# Minibinder edits against a DUF424 domain protein

The starting design was a 72-residue minibinder that laid two helices and their connecting loop against a DUF424 domain-containing protein from the TACK group, on a surface made largely of strands.

Target: MSDDGFIARTIRYEGNLMVNICDEELLGKTVKDGALEMHISADYFGGENVNSEEALELIRRSQIVNLAGTRIVERTLEAKLASPLAVKKINSTFFLMIYKFNG

Starting design: DSLMEFALFHLAKQVKSESANQDQLVWEIEGIAPYIKDPEKKKQLKDILLEAYDRGKLDEETALEVYKKYFQ

All structures and effects on binding here were computed, not measured.

On the binder's first helix, Phe6 sat among target Ile11, Tyr13, Met18, Ile64 and their neighbours, while Leu3 reached toward Phe101. The loop hydrogen-bonded to target Asp43. On the second helix, Asp23 bonded to the backbone of target Glu37, and Trp27 lay against a patch including Met38, Phe95 and Met97. Edited positions below are always the binder's.

Candidate 1. With Leu3 to Trp and Ile32 to Arg, predicted binding came out far weaker than for the starting design. Leu3 had fitted against target Ile64 and Phe101, and Ile32 against Tyr99. The edited binder could not be placed reliably, so neither the added bulk nor the new charge could be singled out.

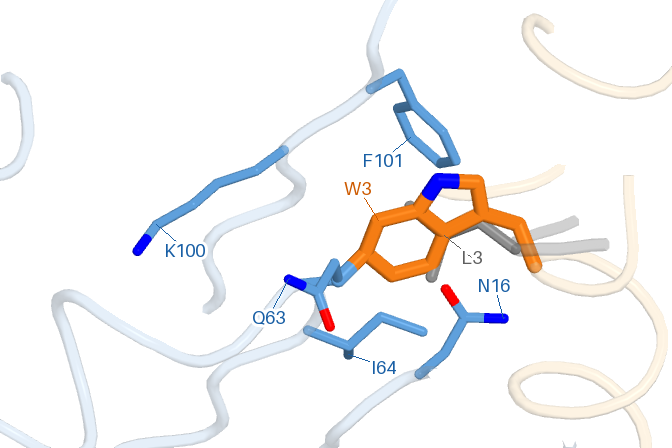
Leu3 to Trp near target Asn16, Ile64 and Phe101, with the old side chain gray, the new one orange and target residues blue. Here and below, any dashes link polar atoms that lie close in one sampled model; some don't hold up in repeat predictions, and the text doesn't count them.

Candidate 2. Glu5 to Asp left predicted affinity about the same. The shorter acid only grazed target Tyr13 and was no longer close to the like charge of Glu14. Lost packing and eased repulsion may have cancelled.

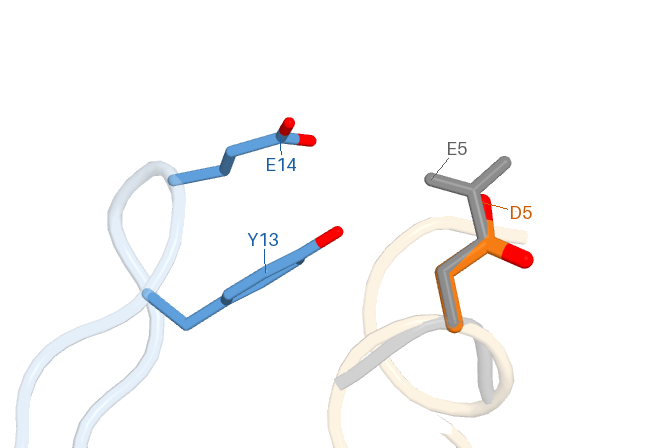
Glu5 to Asp beside target Tyr13 and Glu14.

Candidate 3. Phe9 to Trp with Trp27 to Ile was computed to be negative for binding. Trp9 added target Ile11 to its contact with Tyr13, but Ile27 kept only Lys88 and Met97, giving up Met38, Phe95 and Leu96. That thinner coverage was a possible cause, though neither edit was tried alone.

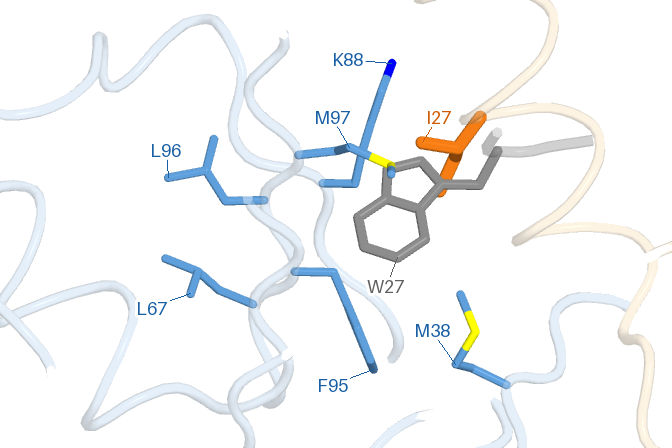
Trp27 to Ile near target Met38, Lys88, Phe95 and Met97.

Candidate 4. In the model, Phe6 to Ile appeared to compromise binding severely. No dependable pose emerged. A short, branched side chain probably could not fill the space that the flat ring had occupied among target Ile11, Tyr13, Met18 and Ile64.

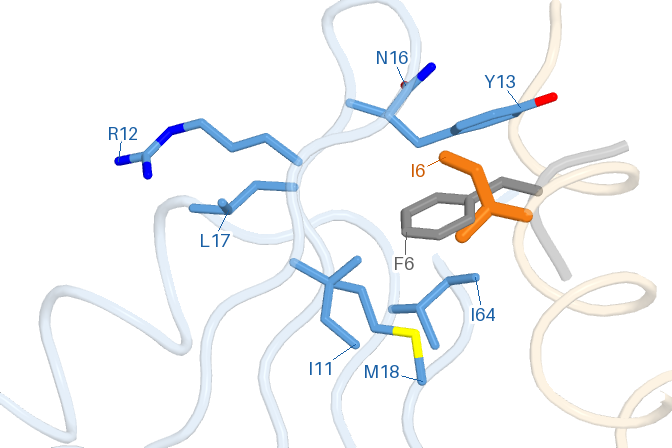
Phe6 to Ile among target Ile11, Tyr13, Met18 and Ile64.

Candidate 5. With Ser2 to Val, predicted binding came out about equal to the starting design's. A hydrogen bond to target Asn16 gave way to nonpolar contact with Tyr13, apparently an even trade.

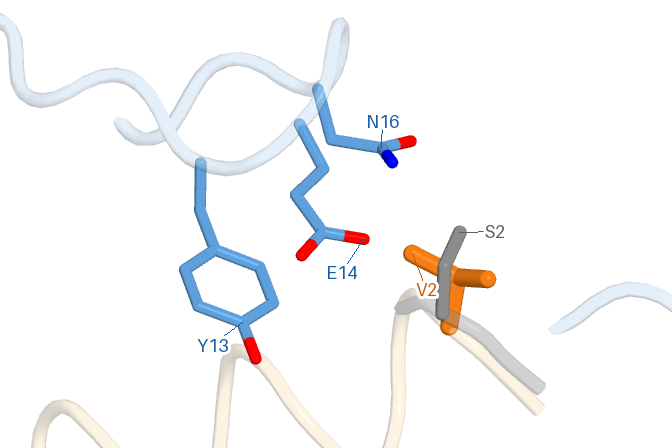
Ser2 to Val near target Tyr13 and Asn16.

Candidate 6. Ala7 to Leu with His10 to Ile worsened predicted affinity. Leu7 pressed on target Ile64, Tyr99 and Phe101, which alanine had only brushed. Ile10 lost histidine's contact with Met18 and scarcely reached Tyr44. Binder Gln24 and Glu28 also stopped packing on Tyr44, and Ser17 lost its bond to target Asp43, suggesting a wider loosening.

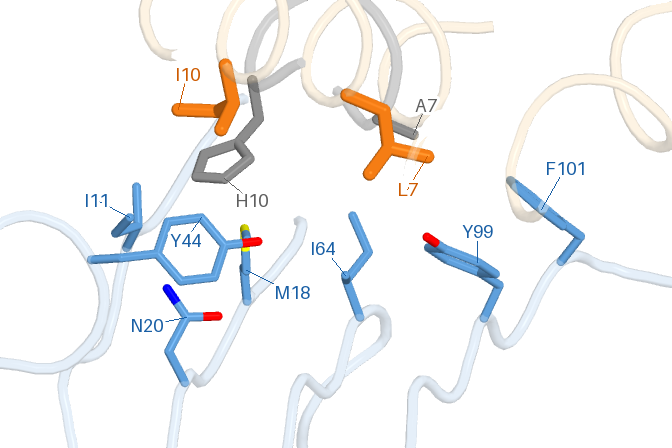
Ala7 to Leu and His10 to Ile near target Met18, Tyr44, Ile64, Tyr99 and Phe101.

Candidate 7. Phe9 to Leu with Glu28 to Met was computed to be positive for binding, and both edits were carried forward. Leu9 still rested on target Tyr13. Met28 gave up glutamate's hydrogen bond to Tyr44 but stayed on Met97, plausibly a better neighbour for a nonpolar chain than for an acid. Binder His10 now bonded to target Tyr44, and binder Asn21 to the Glu37 backbone. The edits' separate shares were unknown.

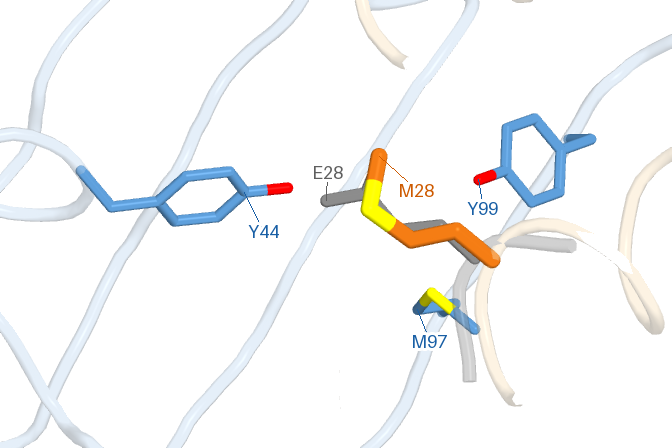
Glu28 to Met near target Tyr44, Met97 and Tyr99.

Candidate 8. Phe6 to Met with Asp23 to Ala appeared to weaken modelled binding relative to the best design so far. Met6 kept much of the ring's surroundings and reached target Arg12, but left Asn16 and Leu17. Ala23 lost the bond to the Glu37 backbone and hardly met the target. Either edit could have been responsible.

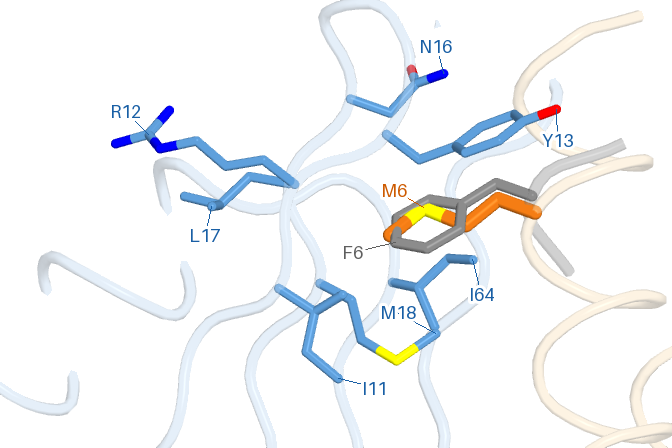
Phe6 to Met among target Ile11, Arg12, Tyr13, Met18 and Ile64.

Candidate 9. With Met28 to Phe, predicted binding came out weaker. The ring touched target Tyr44 as well as Met97, so lost contact was not the explanation. A rigid ring may have fitted this space less comfortably than flexible methionine.

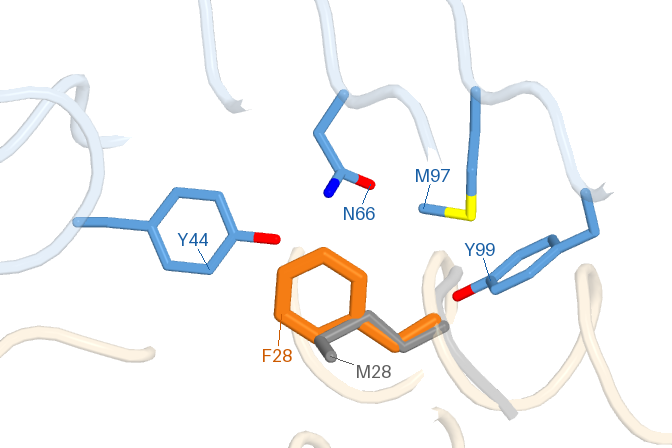
Met28 to Phe near target Tyr44 and Met97.

Candidate 10. Asp23 to Glu roughly maintained predicted affinity. The longer acid lost the hydrogen bond to the backbone of target Glu37 and only skimmed Leu36. That bond, as aspartate made it, seemed to bring little net benefit.

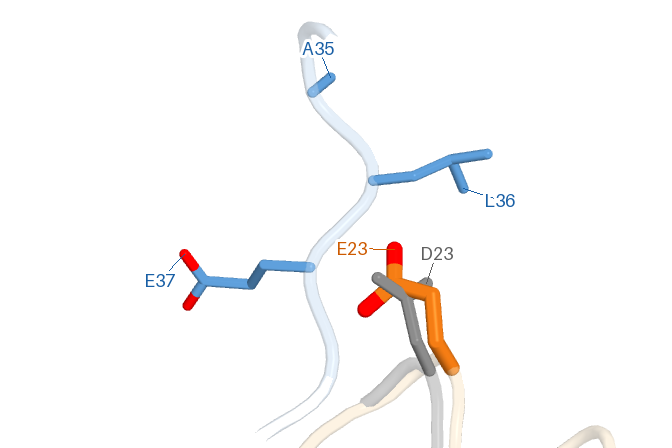
Asp23 to Glu beside target Leu36 and Glu37.

Candidate 11. Leu3 to Val with Ile29 to Met was computed to favor binding, and the pair was kept. Val3 held on to target Gln63, Ile64 and Phe101 while releasing Asn16 and Lys100. Position 29 had no steady contact before or after. The contacts did not explain the gain, which could have come from either edit.

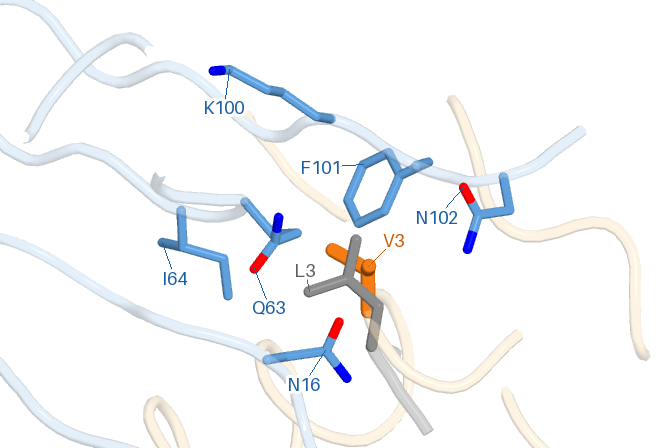
Leu3 to Val near target Asn16, Gln63, Ile64, Lys100 and Phe101.

Candidate 12. Gln14 to Lys with Asn21 to His appeared to compromise modelled binding. Lys14 lay on target Tyr44, as glutamine had. His21 stayed against His39 but bonded to the side chain of Glu37 in place of its backbone. Either that switch or the added charge at position 14 may have been costly.

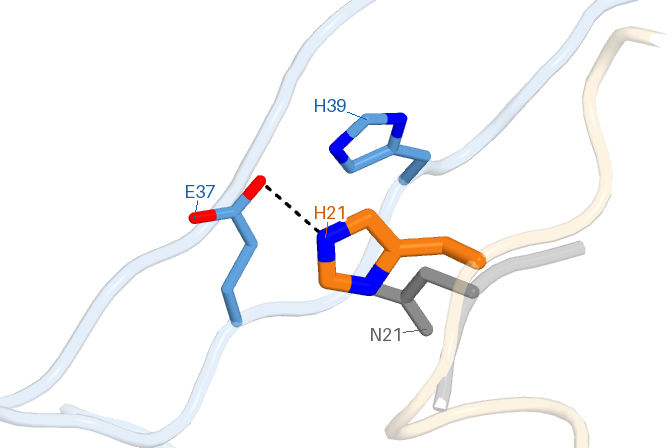
Asn21 to His beside target Glu37 and His39.

Candidate 13. With Asn21 to Thr, predicted binding came out stronger, making this the best design so far. Threonine preserved the bond to the backbone of target Glu37 and the contact with His39, and also packed against Glu37. Its hydroxyl and methyl groups probably let it bond and pack at once.

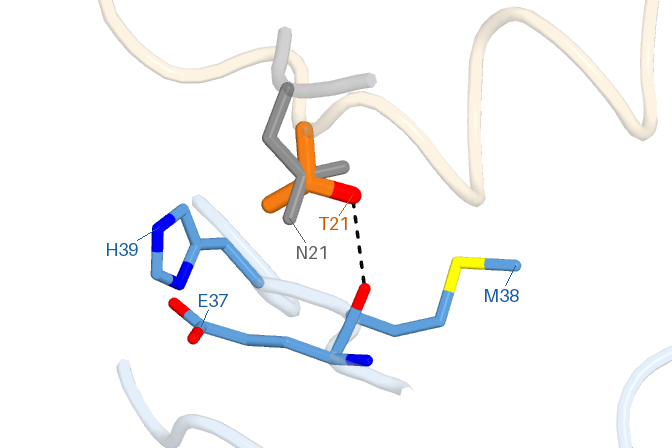
Asn21 to Thr near target Glu37, Met38 and His39.

Candidate 14. Asp23 to Thr improved predicted affinity and was carried forward. Thr23 kept the bond to the backbone of target Glu37 and shifted its packing from Leu36 to Met38. Binder Trp27 exchanged target Leu96 for Ile90, and binder Glu30 formed a salt bridge with target Lys88. A small, uncharged bonding partner probably suited this partly nonpolar spot better than either acid.

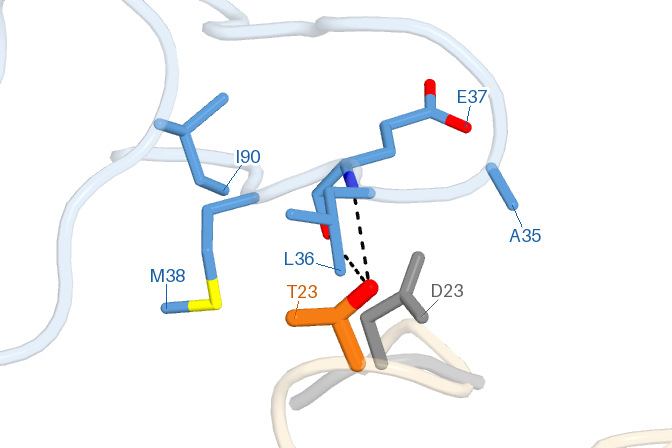
Asp23 to Thr near target Leu36, Glu37, Met38 and Ile90.

Candidate 15. His10 to Asp with Trp27 to Met was computed to be about flat for binding, and was not kept. Asp10 reproduced histidine's contacts with target Met18 and Tyr44, including the hydrogen bond. Met27 retained Lys88 and Met97 but lost Met38, Ile90 and Phe95. Tryptophan's broad coverage was therefore not indispensable, at least alongside Asp10.

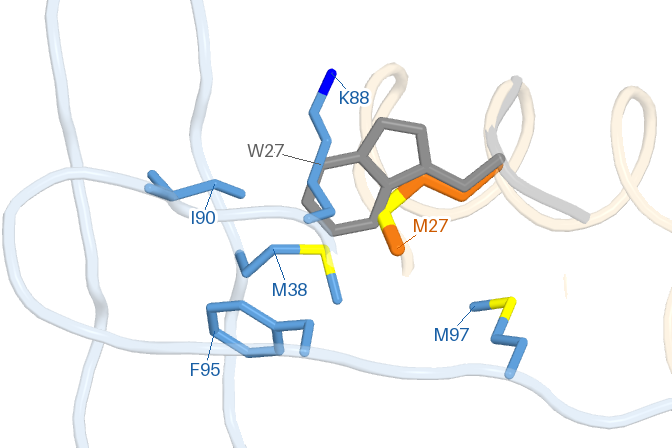
Trp27 to Met near target Met38, Lys88, Ile90, Phe95 and Met97.

Candidate 16. Met4 to Leu with Gln24 to Asp appeared to reduce modelled binding. Leu4 still met target Phe101 and Asp24 still met Met38, but binder Trp27 slipped off Met38. A charge beside that nonpolar residue was a plausible cause, although the leucine could not be ruled out.

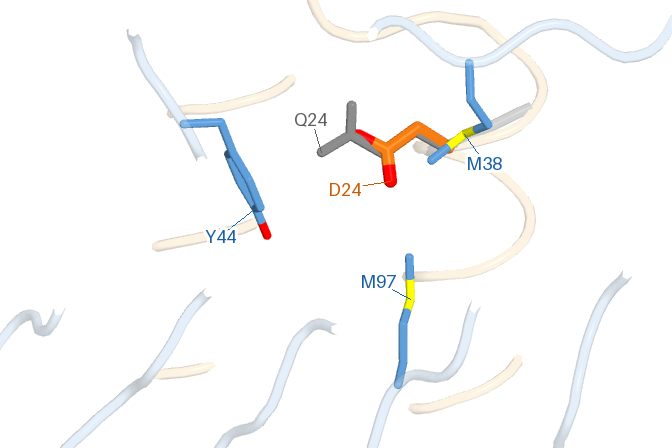
Gln24 to Asp near target Met38, Tyr44 and Met97.

Candidate 17. With Ser19 to Thr, predicted binding came out about equal to that of the best design so far. Hydrogen bonds to target Ser41 and Asp43 were replaced by simple contact with Ser41. Such loop bonds may have been worth little in competition with water.

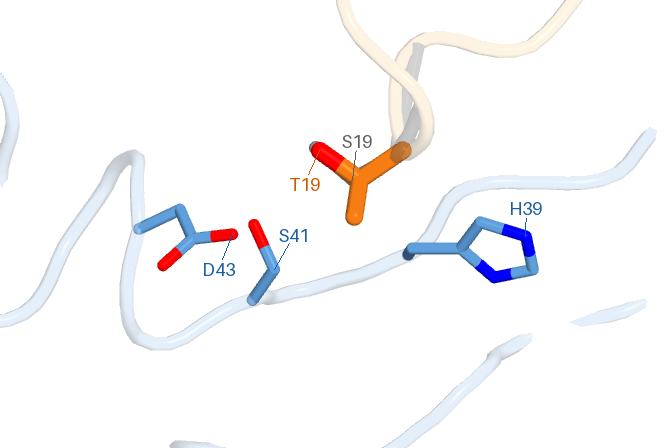
Ser19 to Thr near target Ser41 and Asp43.

Candidate 18. Asp1 to Tyr with Glu5 to Asp left predicted affinity roughly unchanged. Position 1 abandoned its hydrogen bonds to target Asn102 and settled on Tyr13 and Glu14. Asp5 lost Tyr13, and binder Ser2 lost its bond to target Asn16. This end of the binder seemed to tolerate several arrangements.

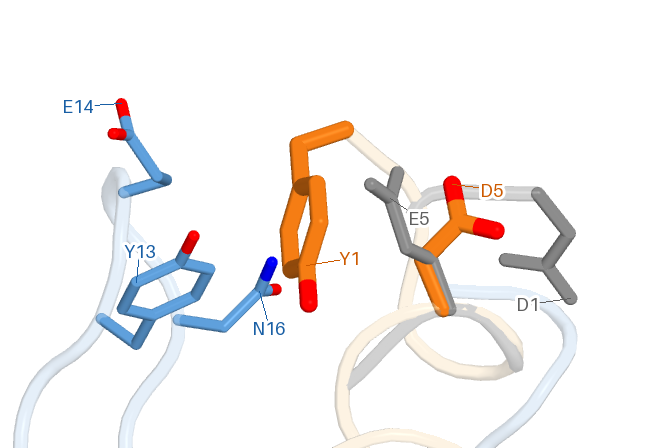
Asp1 to Tyr and Glu5 to Asp near target Tyr13, Glu14 and Asn16, with the old binder laid onto the new pose.

Candidate 19. Ala7 to Glu with Thr23 to Leu was computed to be strongly negative for binding. Glu7 bonded to target Tyr99 but left Phe101, placing a charge in aromatic surroundings. Leu23 spread onto Leu36 and Ile90 but could not bond to the Glu37 backbone. The His10 bond to target Tyr44 and the Glu30 salt bridge to target Lys88 also disappeared. Either larger side chain may have disturbed the fit.

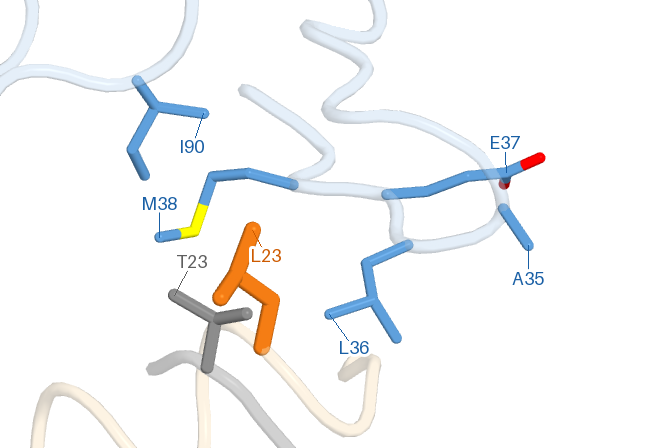
Thr23 to Leu near target Leu36, Glu37, Met38 and Ile90.

The best design overall was candidate 14, which carried Val3, Leu9, Thr21, Thr23, Met28 and Met29. It had a confidently modelled interface and was predicted to bind far better than the start.

Final design: DSVMEFALLHLAKQVKSESATQTQLVWMMEGIAPYIKDPEKKKQLKDILLEAYDRGKLDEETALEVYKKYFQ

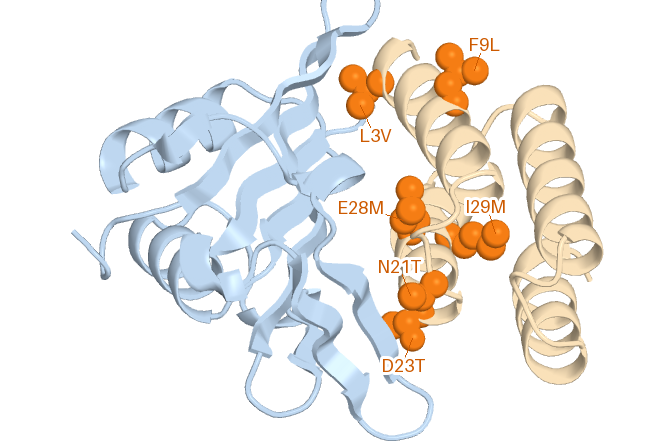
The final complex, with the target pale blue, the binder pale orange and side chains that differ from the start as orange spheres.

The predictions favored phenylalanine at binder position 6, filling the nonpolar site around target Ile11, Tyr13, Met18 and Ile64. They also favored threonine at 21 and 23, each bonding to the backbone of target Glu37 while packing nearby; both gains were shown by single edits. Around target Met97 they preferred methionine to phenylalanine at 28, next to Trp27, for which methionine was tolerated in one pairing. Position 10 fared best with a polar side chain able to bond to target Tyr44. Val3 and Leu9 provided modest nonpolar contacts, though each arrived with another edit, and positions 1, 2, 5 and 19 were forgiving.

The clearest things to avoid were isoleucine at 6 and phenylalanine at 28. Paired edits also cast suspicion on bulk at 3, 7 and 23, and on new charges at 7, 24 and 32. Touching more of the target did not by itself improve predicted binding.